# Reshaping a minibinder for a bacterial stress-response A/B barrel protein

Our target is a bacterial stress-response A/B barrel domain-containing protein, or a domain of it: MLETGPVGKVRNACKRCKIGLEMLVHIVCWKYTPETTPAQREEHIARLRVLPNIIPNIVSFEVGADVLHLERSFDTGLVVKYPDRADLDLYTDHPEHQKVAALGKEIADKVVSVDFFV

We start from this 69-residue minibinder: GRNLREVDTFEADTMEEAIERALALVAGRDVEIERTPSQVIIRANRGRRVAIAIFAADGKYGAIIYADQ

The two are predicted to dock like this:
């Protein structure tokens, strides 16, 4: 249930229900090093795909290899949705996520991200 | 999913061997199995929750066992 406040900001009036309201979208892209093998790329993606099975409160989780291969393209992309900032923080700080993040950093030249509400 | 953590690993020469060994670890439990071309995840959700993820690594199949903290 939505309420409008006196300053024009929309507030969520349903304290126990956040479905159908703002979601936090977390996007990450990796550009691997020239030395990174196809097998290492596949393992990185596989390890990322495990995370929604072991980390709670993930609304949606998509990860895959780039298919366009443009000059501006990165190699692997991830899109995750969370109910709120607290759930993003749980994911970010989760020890099993941090192991996979460390692998990604080891085999990538660049890692970029953006986080926004929808 | 629950907040699961790695508790053990093993390696196998084939995906089929890895699955067989993983199923032995959760023998007698109700399991859910999710299979994609690149990985298999086996979950036992009753009692102490367990997830076992199997994927190719270093020319073999690595398995990681996750359990409730």
């Amino acid at each position: 249930m939505l309420e409008t406040g006196p300053v024009g900001k929309v507030r969520n009036a349903c304290k126990r229900c956040k479905i159908g309201l703002e979601m936090l979208v977390h996007i990450v892209c990796w550009k691997y090093t020239p030395e990174t093998t196809p097998a290492q790329r596949e393992e990185h993606i596989a390890r990322l795909r495990v995370l929604p099975n072991i980390i709670p409160n993930i609304v949606s989780f998509e990860v895959g290899a780039d298919v366009l291969h443009l000059e501006r393209s990165f190699d692997t992309g991830l899109v995750v949705k969370y109910p709120d900032r607290a759930d993003l923080d749980l994911y970010t700080d989760h020890p099993e996520h941090q192991k996979v993040a460390a692998l990604g950093k080891e085999i990538a030249d660049k890692v970029v991200s953006v986080d926004f509400f929808v | 999913g629950r907040n699961l953590r790695e508790v053990d690993t093993f390696e196998a020469d084939t995906m089929e061997e890895a699955i067989e060994r993983a199923l032995a670890l959760v023998a007698g439990r109700d399991v859910e199995i999710e299979r994609t071309p690149s990985q298999v995840i086996i979950r036992a959700n009753r009692g102490r929750r367990v997830a076992i993820a199997i994927f190719a690594a270093d020319g073999k199949y690595g398995a990681i066992i996750y359990a409730d903290q």

The structures and binding effects here are all model predictions, so experiments might tell a different story.

## N3Q, F55Y and Y66R

Here is the call for N3Q, F55Y and Y66R together: predicted binding is sharply down. In the starting binder, Asn3 rests on target His94, Phe55 on target Ala46 and Arg47, and Tyr66 on target Val50, Ile54 and Glu96. The candidate cannot be placed reliably. A charged arginine probably suits Val50 and Ile54 poorly, but we cannot separate the three replacements. The starting design remains the incumbent, our best so far.

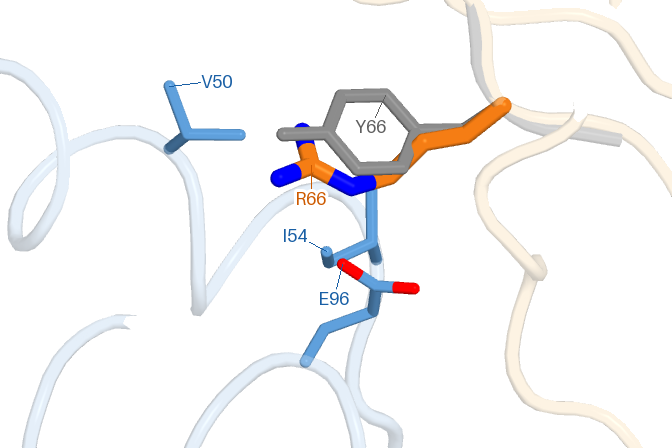
Y66R is laid onto the earlier pose, with the old side chain gray, the new one orange, and target Val50, Ile54 and Glu96 blue. Only one of the repeated predictions is pictured each time, with dashes for its possible hydrogen bonds; a bond that most other predictions lack is treated as absent in the text.

## Q39S

As a result of Q39S, predicted affinity is lost. Binder Gln39, on strand 3, only grazes target Ala46, Arg49 and Val50, and the serine candidate has no dependable pose. Such light contacts do not explain the loss. We keep glutamine.

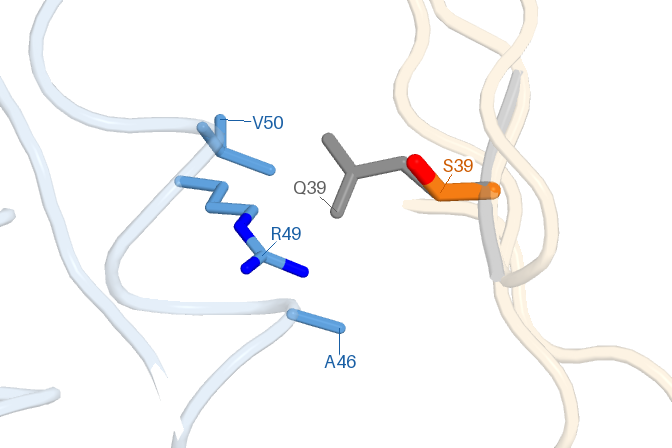
Q39S is laid onto the earlier pose beside target Ala46, Arg49 and Val50.

## R2E

With the incumbent as the baseline, R2E keeps predicted affinity about level. The binder's loop residue Arg2 just brushes target Ile54, and glutamate finds no lasting partner. Binder Arg5 also loses its salt bridge to target Glu96, apparently at little cost. The incumbent stays.

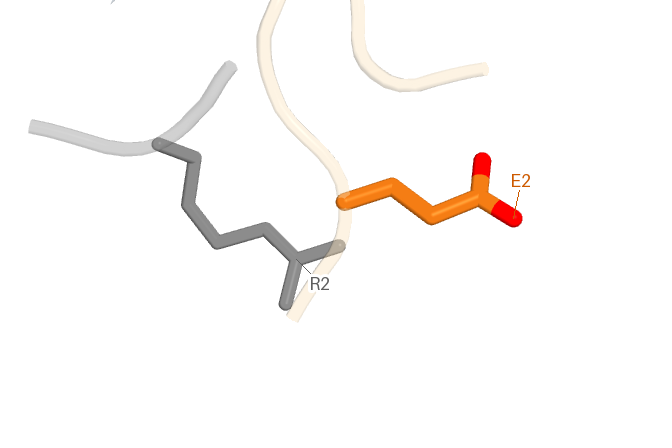
R2E is shown in the new pose, with no target residue near enough to draw.

## S38Y

The call for S38Y is that modelled binding is up. Binder Ser38, in a loop, scarcely reaches target Arg49, whereas tyrosine lies against it. An aromatic ring offers arginine a broad, electron-rich face, which may explain the gain. Hydrogen bonds also appear between binder Arg43 and the backbone of target Asn53, and between the backbone of binder Asp58 and target Glu42. We carry S38Y forward.

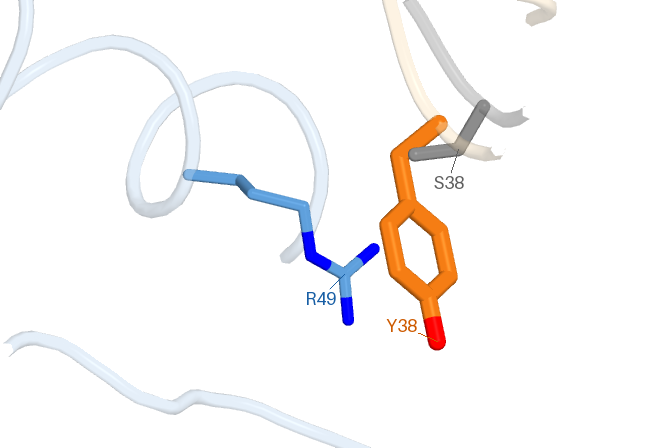
S38Y appears beside target Arg49, with the old binder laid onto the new pose.

## E6H, D58F and Y66K

As a result of E6H, D58F and Y66K, much of the predicted affinity is lost. In the incumbent, the backbone of Glu6 hydrogen-bonds to target Glu96, despite their like charges. Binder Asp58 touches target Ala39 and bonds to target Glu42, while binder Tyr66 covers target Val50, Ile54 and Glu96. No trustworthy pose emerges for the candidate. Again a charge replaces the ring at 66, a plausible but unisolated cause, and we keep none of these changes.

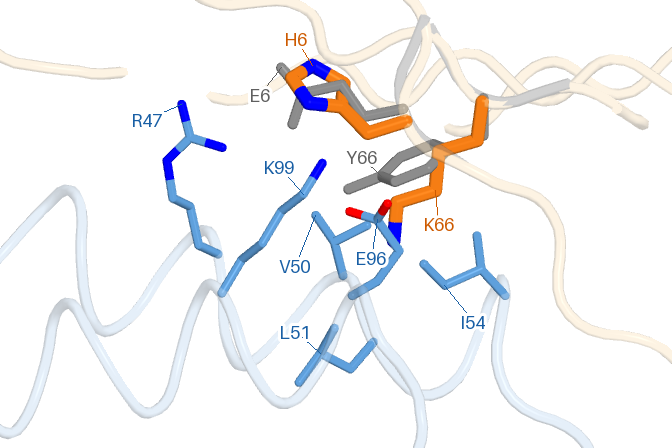
Y66K and E6H are laid onto the earlier pose near target Arg47, Val50, Leu51, Ile54, Glu96 and Lys99.

## L4Y, E6Q and A57T

Against the incumbent, combining L4Y, E6Q and A57T lowers computed affinity. On binder strand 1, Tyr4 still meets target Ile54, and Gln6 keeps the backbone bond to target Glu96 while removing the like-charge pairing. Binder position 57 now skims target Glu43 instead of Glu42. Binder Arg5, however, loses its packing and salt bridge with target Glu96. We cannot tell which replacement costs most, and all are dropped.

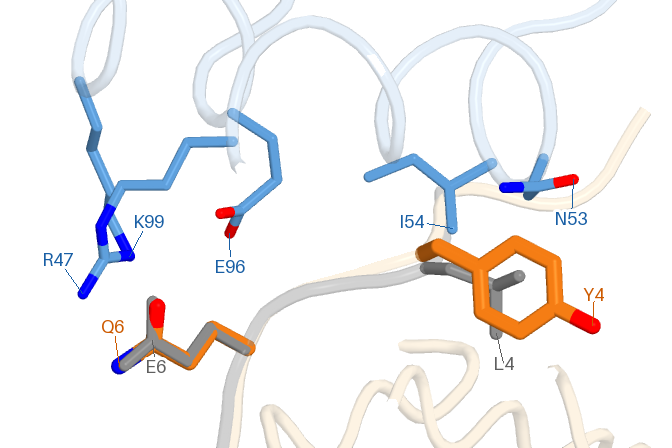
E6Q and L4Y are shown with target Arg47, Asn53, Ile54, Glu96 and Lys99.

## I41N

Here is the call for I41N: predicted binding is down. Binder Ile41, on strand 3, leans on target Asn53, and asparagine hydrogen-bonds to it instead. Binder Gln39 gains a bond to the backbone of target Ala46. But binder Arg43 loses its bond to the Asn53 backbone, and binder Phe55 leaves target Val50. The new polar contacts seem not to repay those losses, so isoleucine stays.

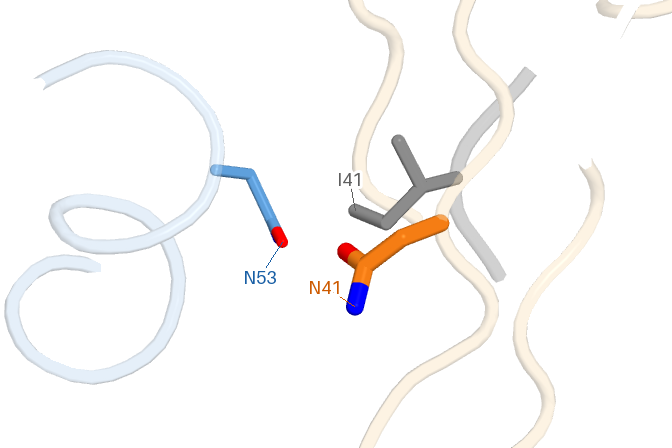
I41N is shown beside target Asn53.

## Y66N

As a result of Y66N, computed affinity falls steeply. This time position 66, on binder strand 5, changes alone. Tyrosine spans target Val50, Ile54 and Glu96, while the asparagine candidate has no reliable placement. A short polar side chain probably cannot cover that largely nonpolar patch. We keep tyrosine.

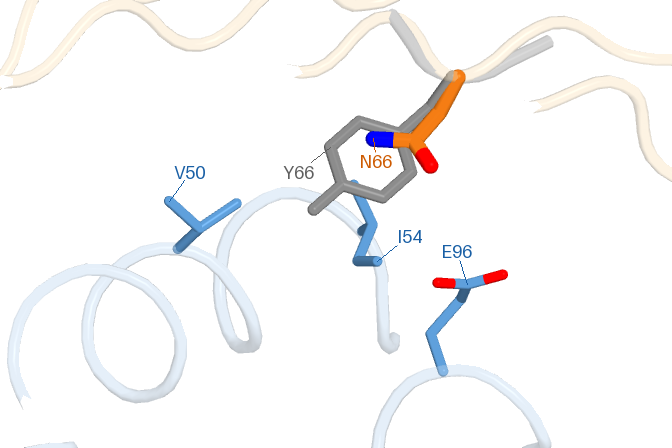
Y66N is laid onto the earlier pose with target Val50, Ile54 and Glu96.

## L4F

With the incumbent as the baseline, L4F raises predicted affinity. Both side chains sit against target Ile54, and the larger ring may cover it better. Yet binder Arg5 loses its packing and salt bridge with target Glu96, and binder Ile64 leaves target Arg47, so the contacts alone do not explain the gain. Tyrosine also offers a ring here, but its candidate carries a hydroxyl and two other replacements. Phe4 joins Tyr38 in the incumbent.

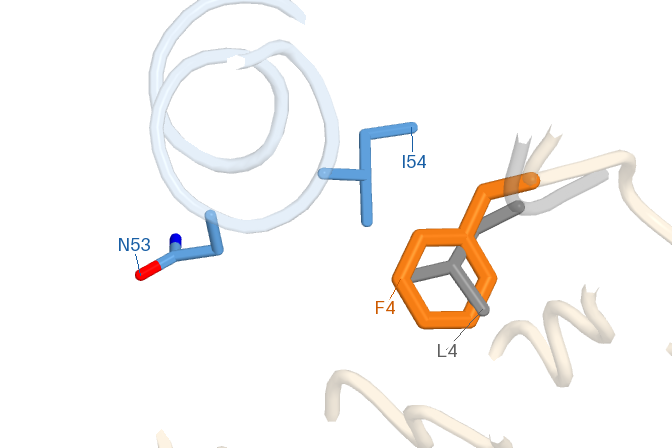
L4F is shown with target Asn53 and Ile54.

## R2N, F4L and Y38S

For R2N, F4L and Y38S, the call is that expected binding is down. Binder Asn2 and Leu4 make backbone hydrogen bonds with target Ile55 and Ile54, respectively, and binder Asn3 and Gln39 gain hydrogen bonds too. But binder Ser38 gives up target Arg49, and binder Arg43 and Asp58 each lose a contact. Undoing two helpful aromatic replacements probably outweighs the added bonds. The incumbent stands.

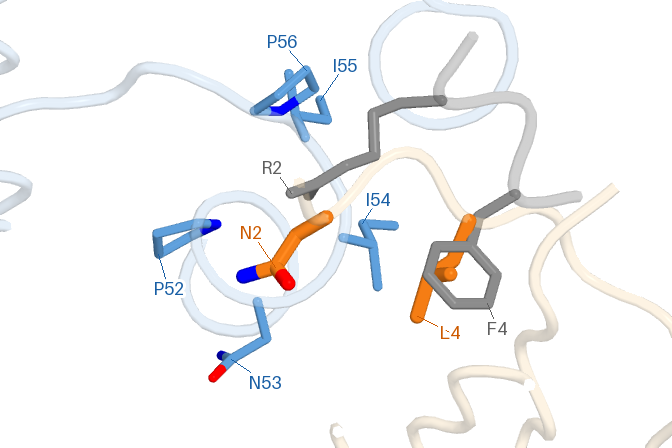
F4L and R2N are shown along target Pro52 through Pro56.

## F4L, Y38T and A56S

As a result of F4L, Y38T and A56S, a great deal of modelled affinity is lost. Binder Leu4 still meets target Ile54, but binder Thr38 hardly reaches target Arg49. Binder Ser56, like alanine, only skims target Glu42. Elsewhere, binder Phe55 leaves target Val50, while contacts form with target Ala46 and Arg47. The same two rings are missing, which likely matters, though A56S may contribute. We set this candidate aside.

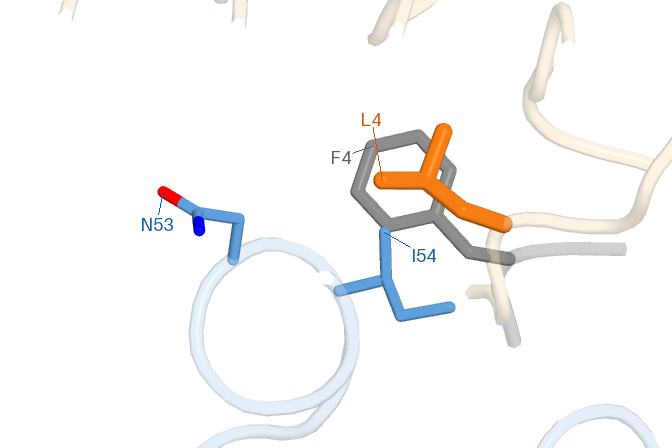
F4L is shown beside target Asn53 and Ile54.

## A56G

Relative to the incumbent, A56G lowers predicted affinity. Binder Ala56, on strand 4, lightly touches target Glu42, and glycine makes no consistent contact. Binder Asp58 leaves target Ala39 as binder Ile64 regains target Arg47. Glycine's flexibility may loosen the strand. We retain alanine.

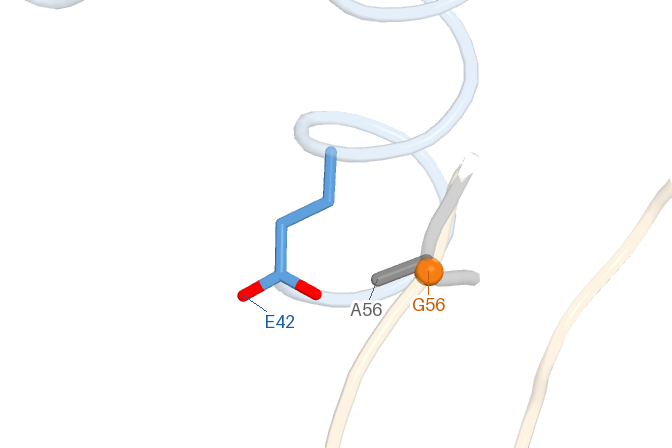
A56G is shown near target Glu42.

## Q39F

Here is the call for Q39F: computed binding is down. Binder Gln39 rests on target Val50, and phenylalanine reaches both that residue and target Arg49. Meanwhile binder Phe55 loses Val50, and binder Arg43 loses its bond to the backbone of target Asn53. The ring may gain its contact at its neighbours' expense, and we leave it out.

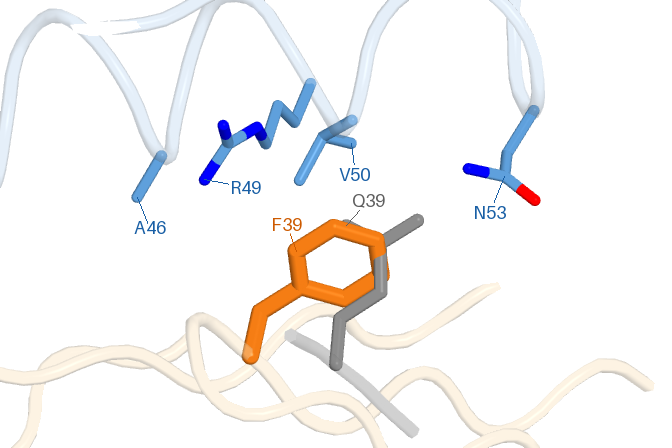
Q39F is shown with target Ala46, Arg49, Val50 and Asn53.

## I41N with Phe4 present

As a result of I41N, now alongside binder Phe4, predicted affinity drops sharply. Where isoleucine presses on target Asn53, asparagine only brushes it. Binder Arg43 and Phe55 suffer the same losses as with I41N before. New contacts, including a salt bridge from binder Glu6 to target Arg47, apparently fail to compensate. The incumbent is unchanged.

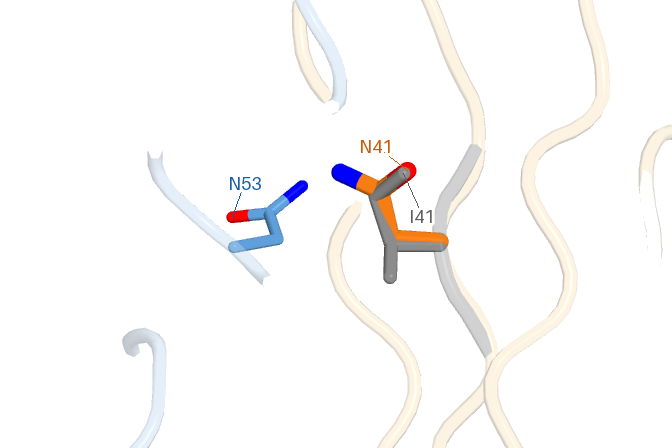
I41N appears beside target Asn53, with the old binder laid onto the new pose.

## Y66P

With the incumbent as the baseline, Y66P greatly lowers expected affinity. The binder loses its ring over target Val50, Ile54 and Glu96, and the candidate's pose is uncertain. Proline also lacks a backbone hydrogen-bond donor and may distort strand 5. Tyrosine stays.

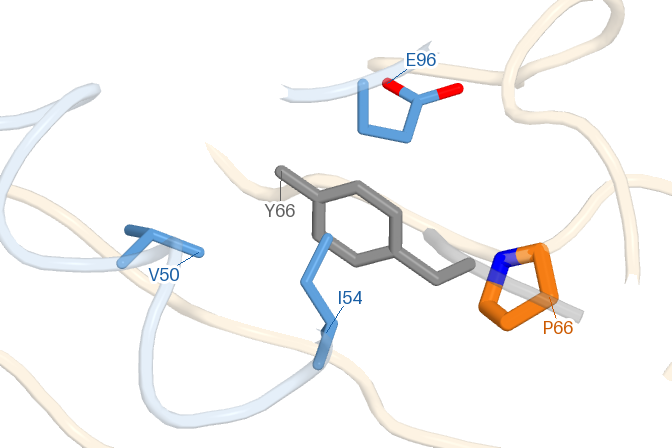
Y66P is laid onto the earlier pose against target Val50, Ile54 and Glu96.

## Q39S, I41N and A51V

The call for Q39S, I41N and A51V together is that predicted binding is up. The pose shifts. Binder position 39 moves from target Val50 to Ala46, and position 41 from target Asn53 to Val50. On binder strand 4, Val51 nestles against target Asn53 and Ile54, where alanine only grazes Ile54.

Binder Glu34 gains a salt bridge with target Arg49 as binder Tyr38 leaves it. Binder Phe4 and Arg5 gain hydrogen bonds with target Ile54 and His94, respectively. Notice that the Arg43 and Phe55 contacts lost with I41N go here too, so neither appears essential.

Q39S and I41N each hurt alone in earlier backgrounds. Valine may support a pose that accommodates them, but it is never tested alone. We carry all three forward.

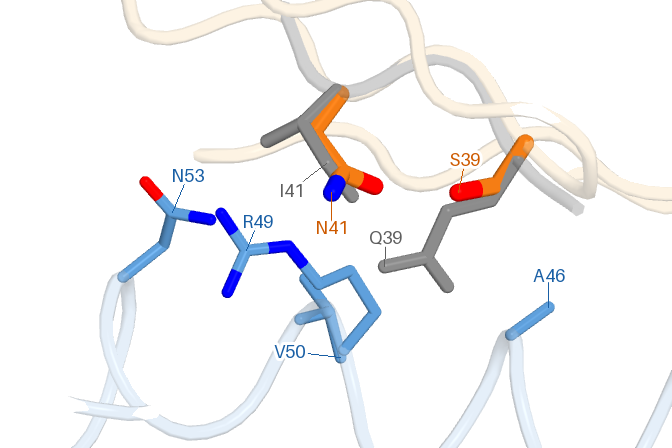
Q39S and I41N appear in the new pose with target Ala46, Arg49, Val50 and Asn53.

## A57R

As a result of A57R, much of the computed affinity is lost. Binder Ala57, on strand 4, just touches target Glu43. Arginine could in principle pair with that acid, yet the candidate finds no convincing pose. Its bulk, or repulsion from target Arg47, may be responsible. We keep alanine.

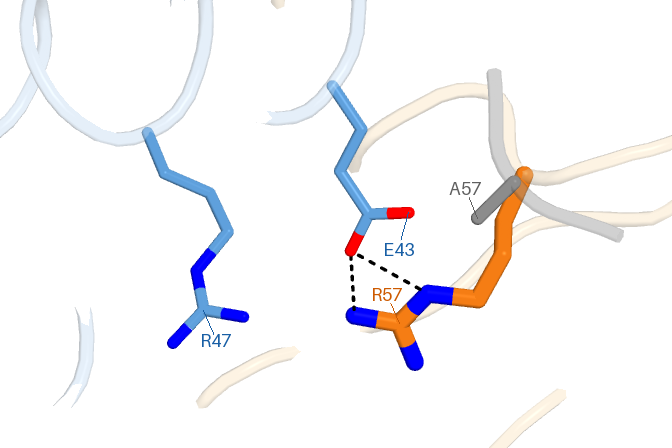
A57R is laid onto the earlier pose near target Glu43 and Arg47.

## The design with L4F, S38Y, Q39S, I41N and A51V

Our best design overall has a confidently modelled interface and is predicted to bind far better than the start: GRNFREVDTFEADTMEEAIERALALVAGRDVEIERTPYSVNIRANRGRRVVIAIFAADGKYGAIIYADQ

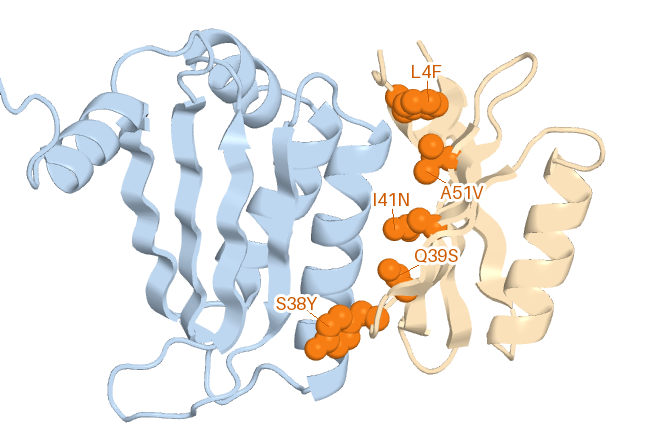
The final complex shows the target in pale blue and the binder in pale orange, with side chains that differ from the start as orange spheres.

So what does this target want? The predictions favor nonpolar cover for its helical Val50 and Ile54, supplied by aromatic binder Phe4 and Tyr66 and compact Val51 and Ala53. Further along that helix, binder Phe55 lies on target Glu43, Ala46 and Arg47, and binder Tyr38 now lies on target Glu42 and Ile45.

Polar partners surround this patch in the favored model, though their individual worth is untested. Binder Glu34 and Glu6 pair with target Arg49 and Lys99, respectively. Binder Arg43 hydrogen-bonds to target Asn53, and binder Asn3 and Arg5 to target His94.

On the binder, the predictions argue against giving up the rings at 4, 38 and especially 66, and against phenylalanine at 39, glycine at 56 and arginine at 57. They favor the small polar Ser39 and Asn41 only as a set with Val51, in the shifted pose.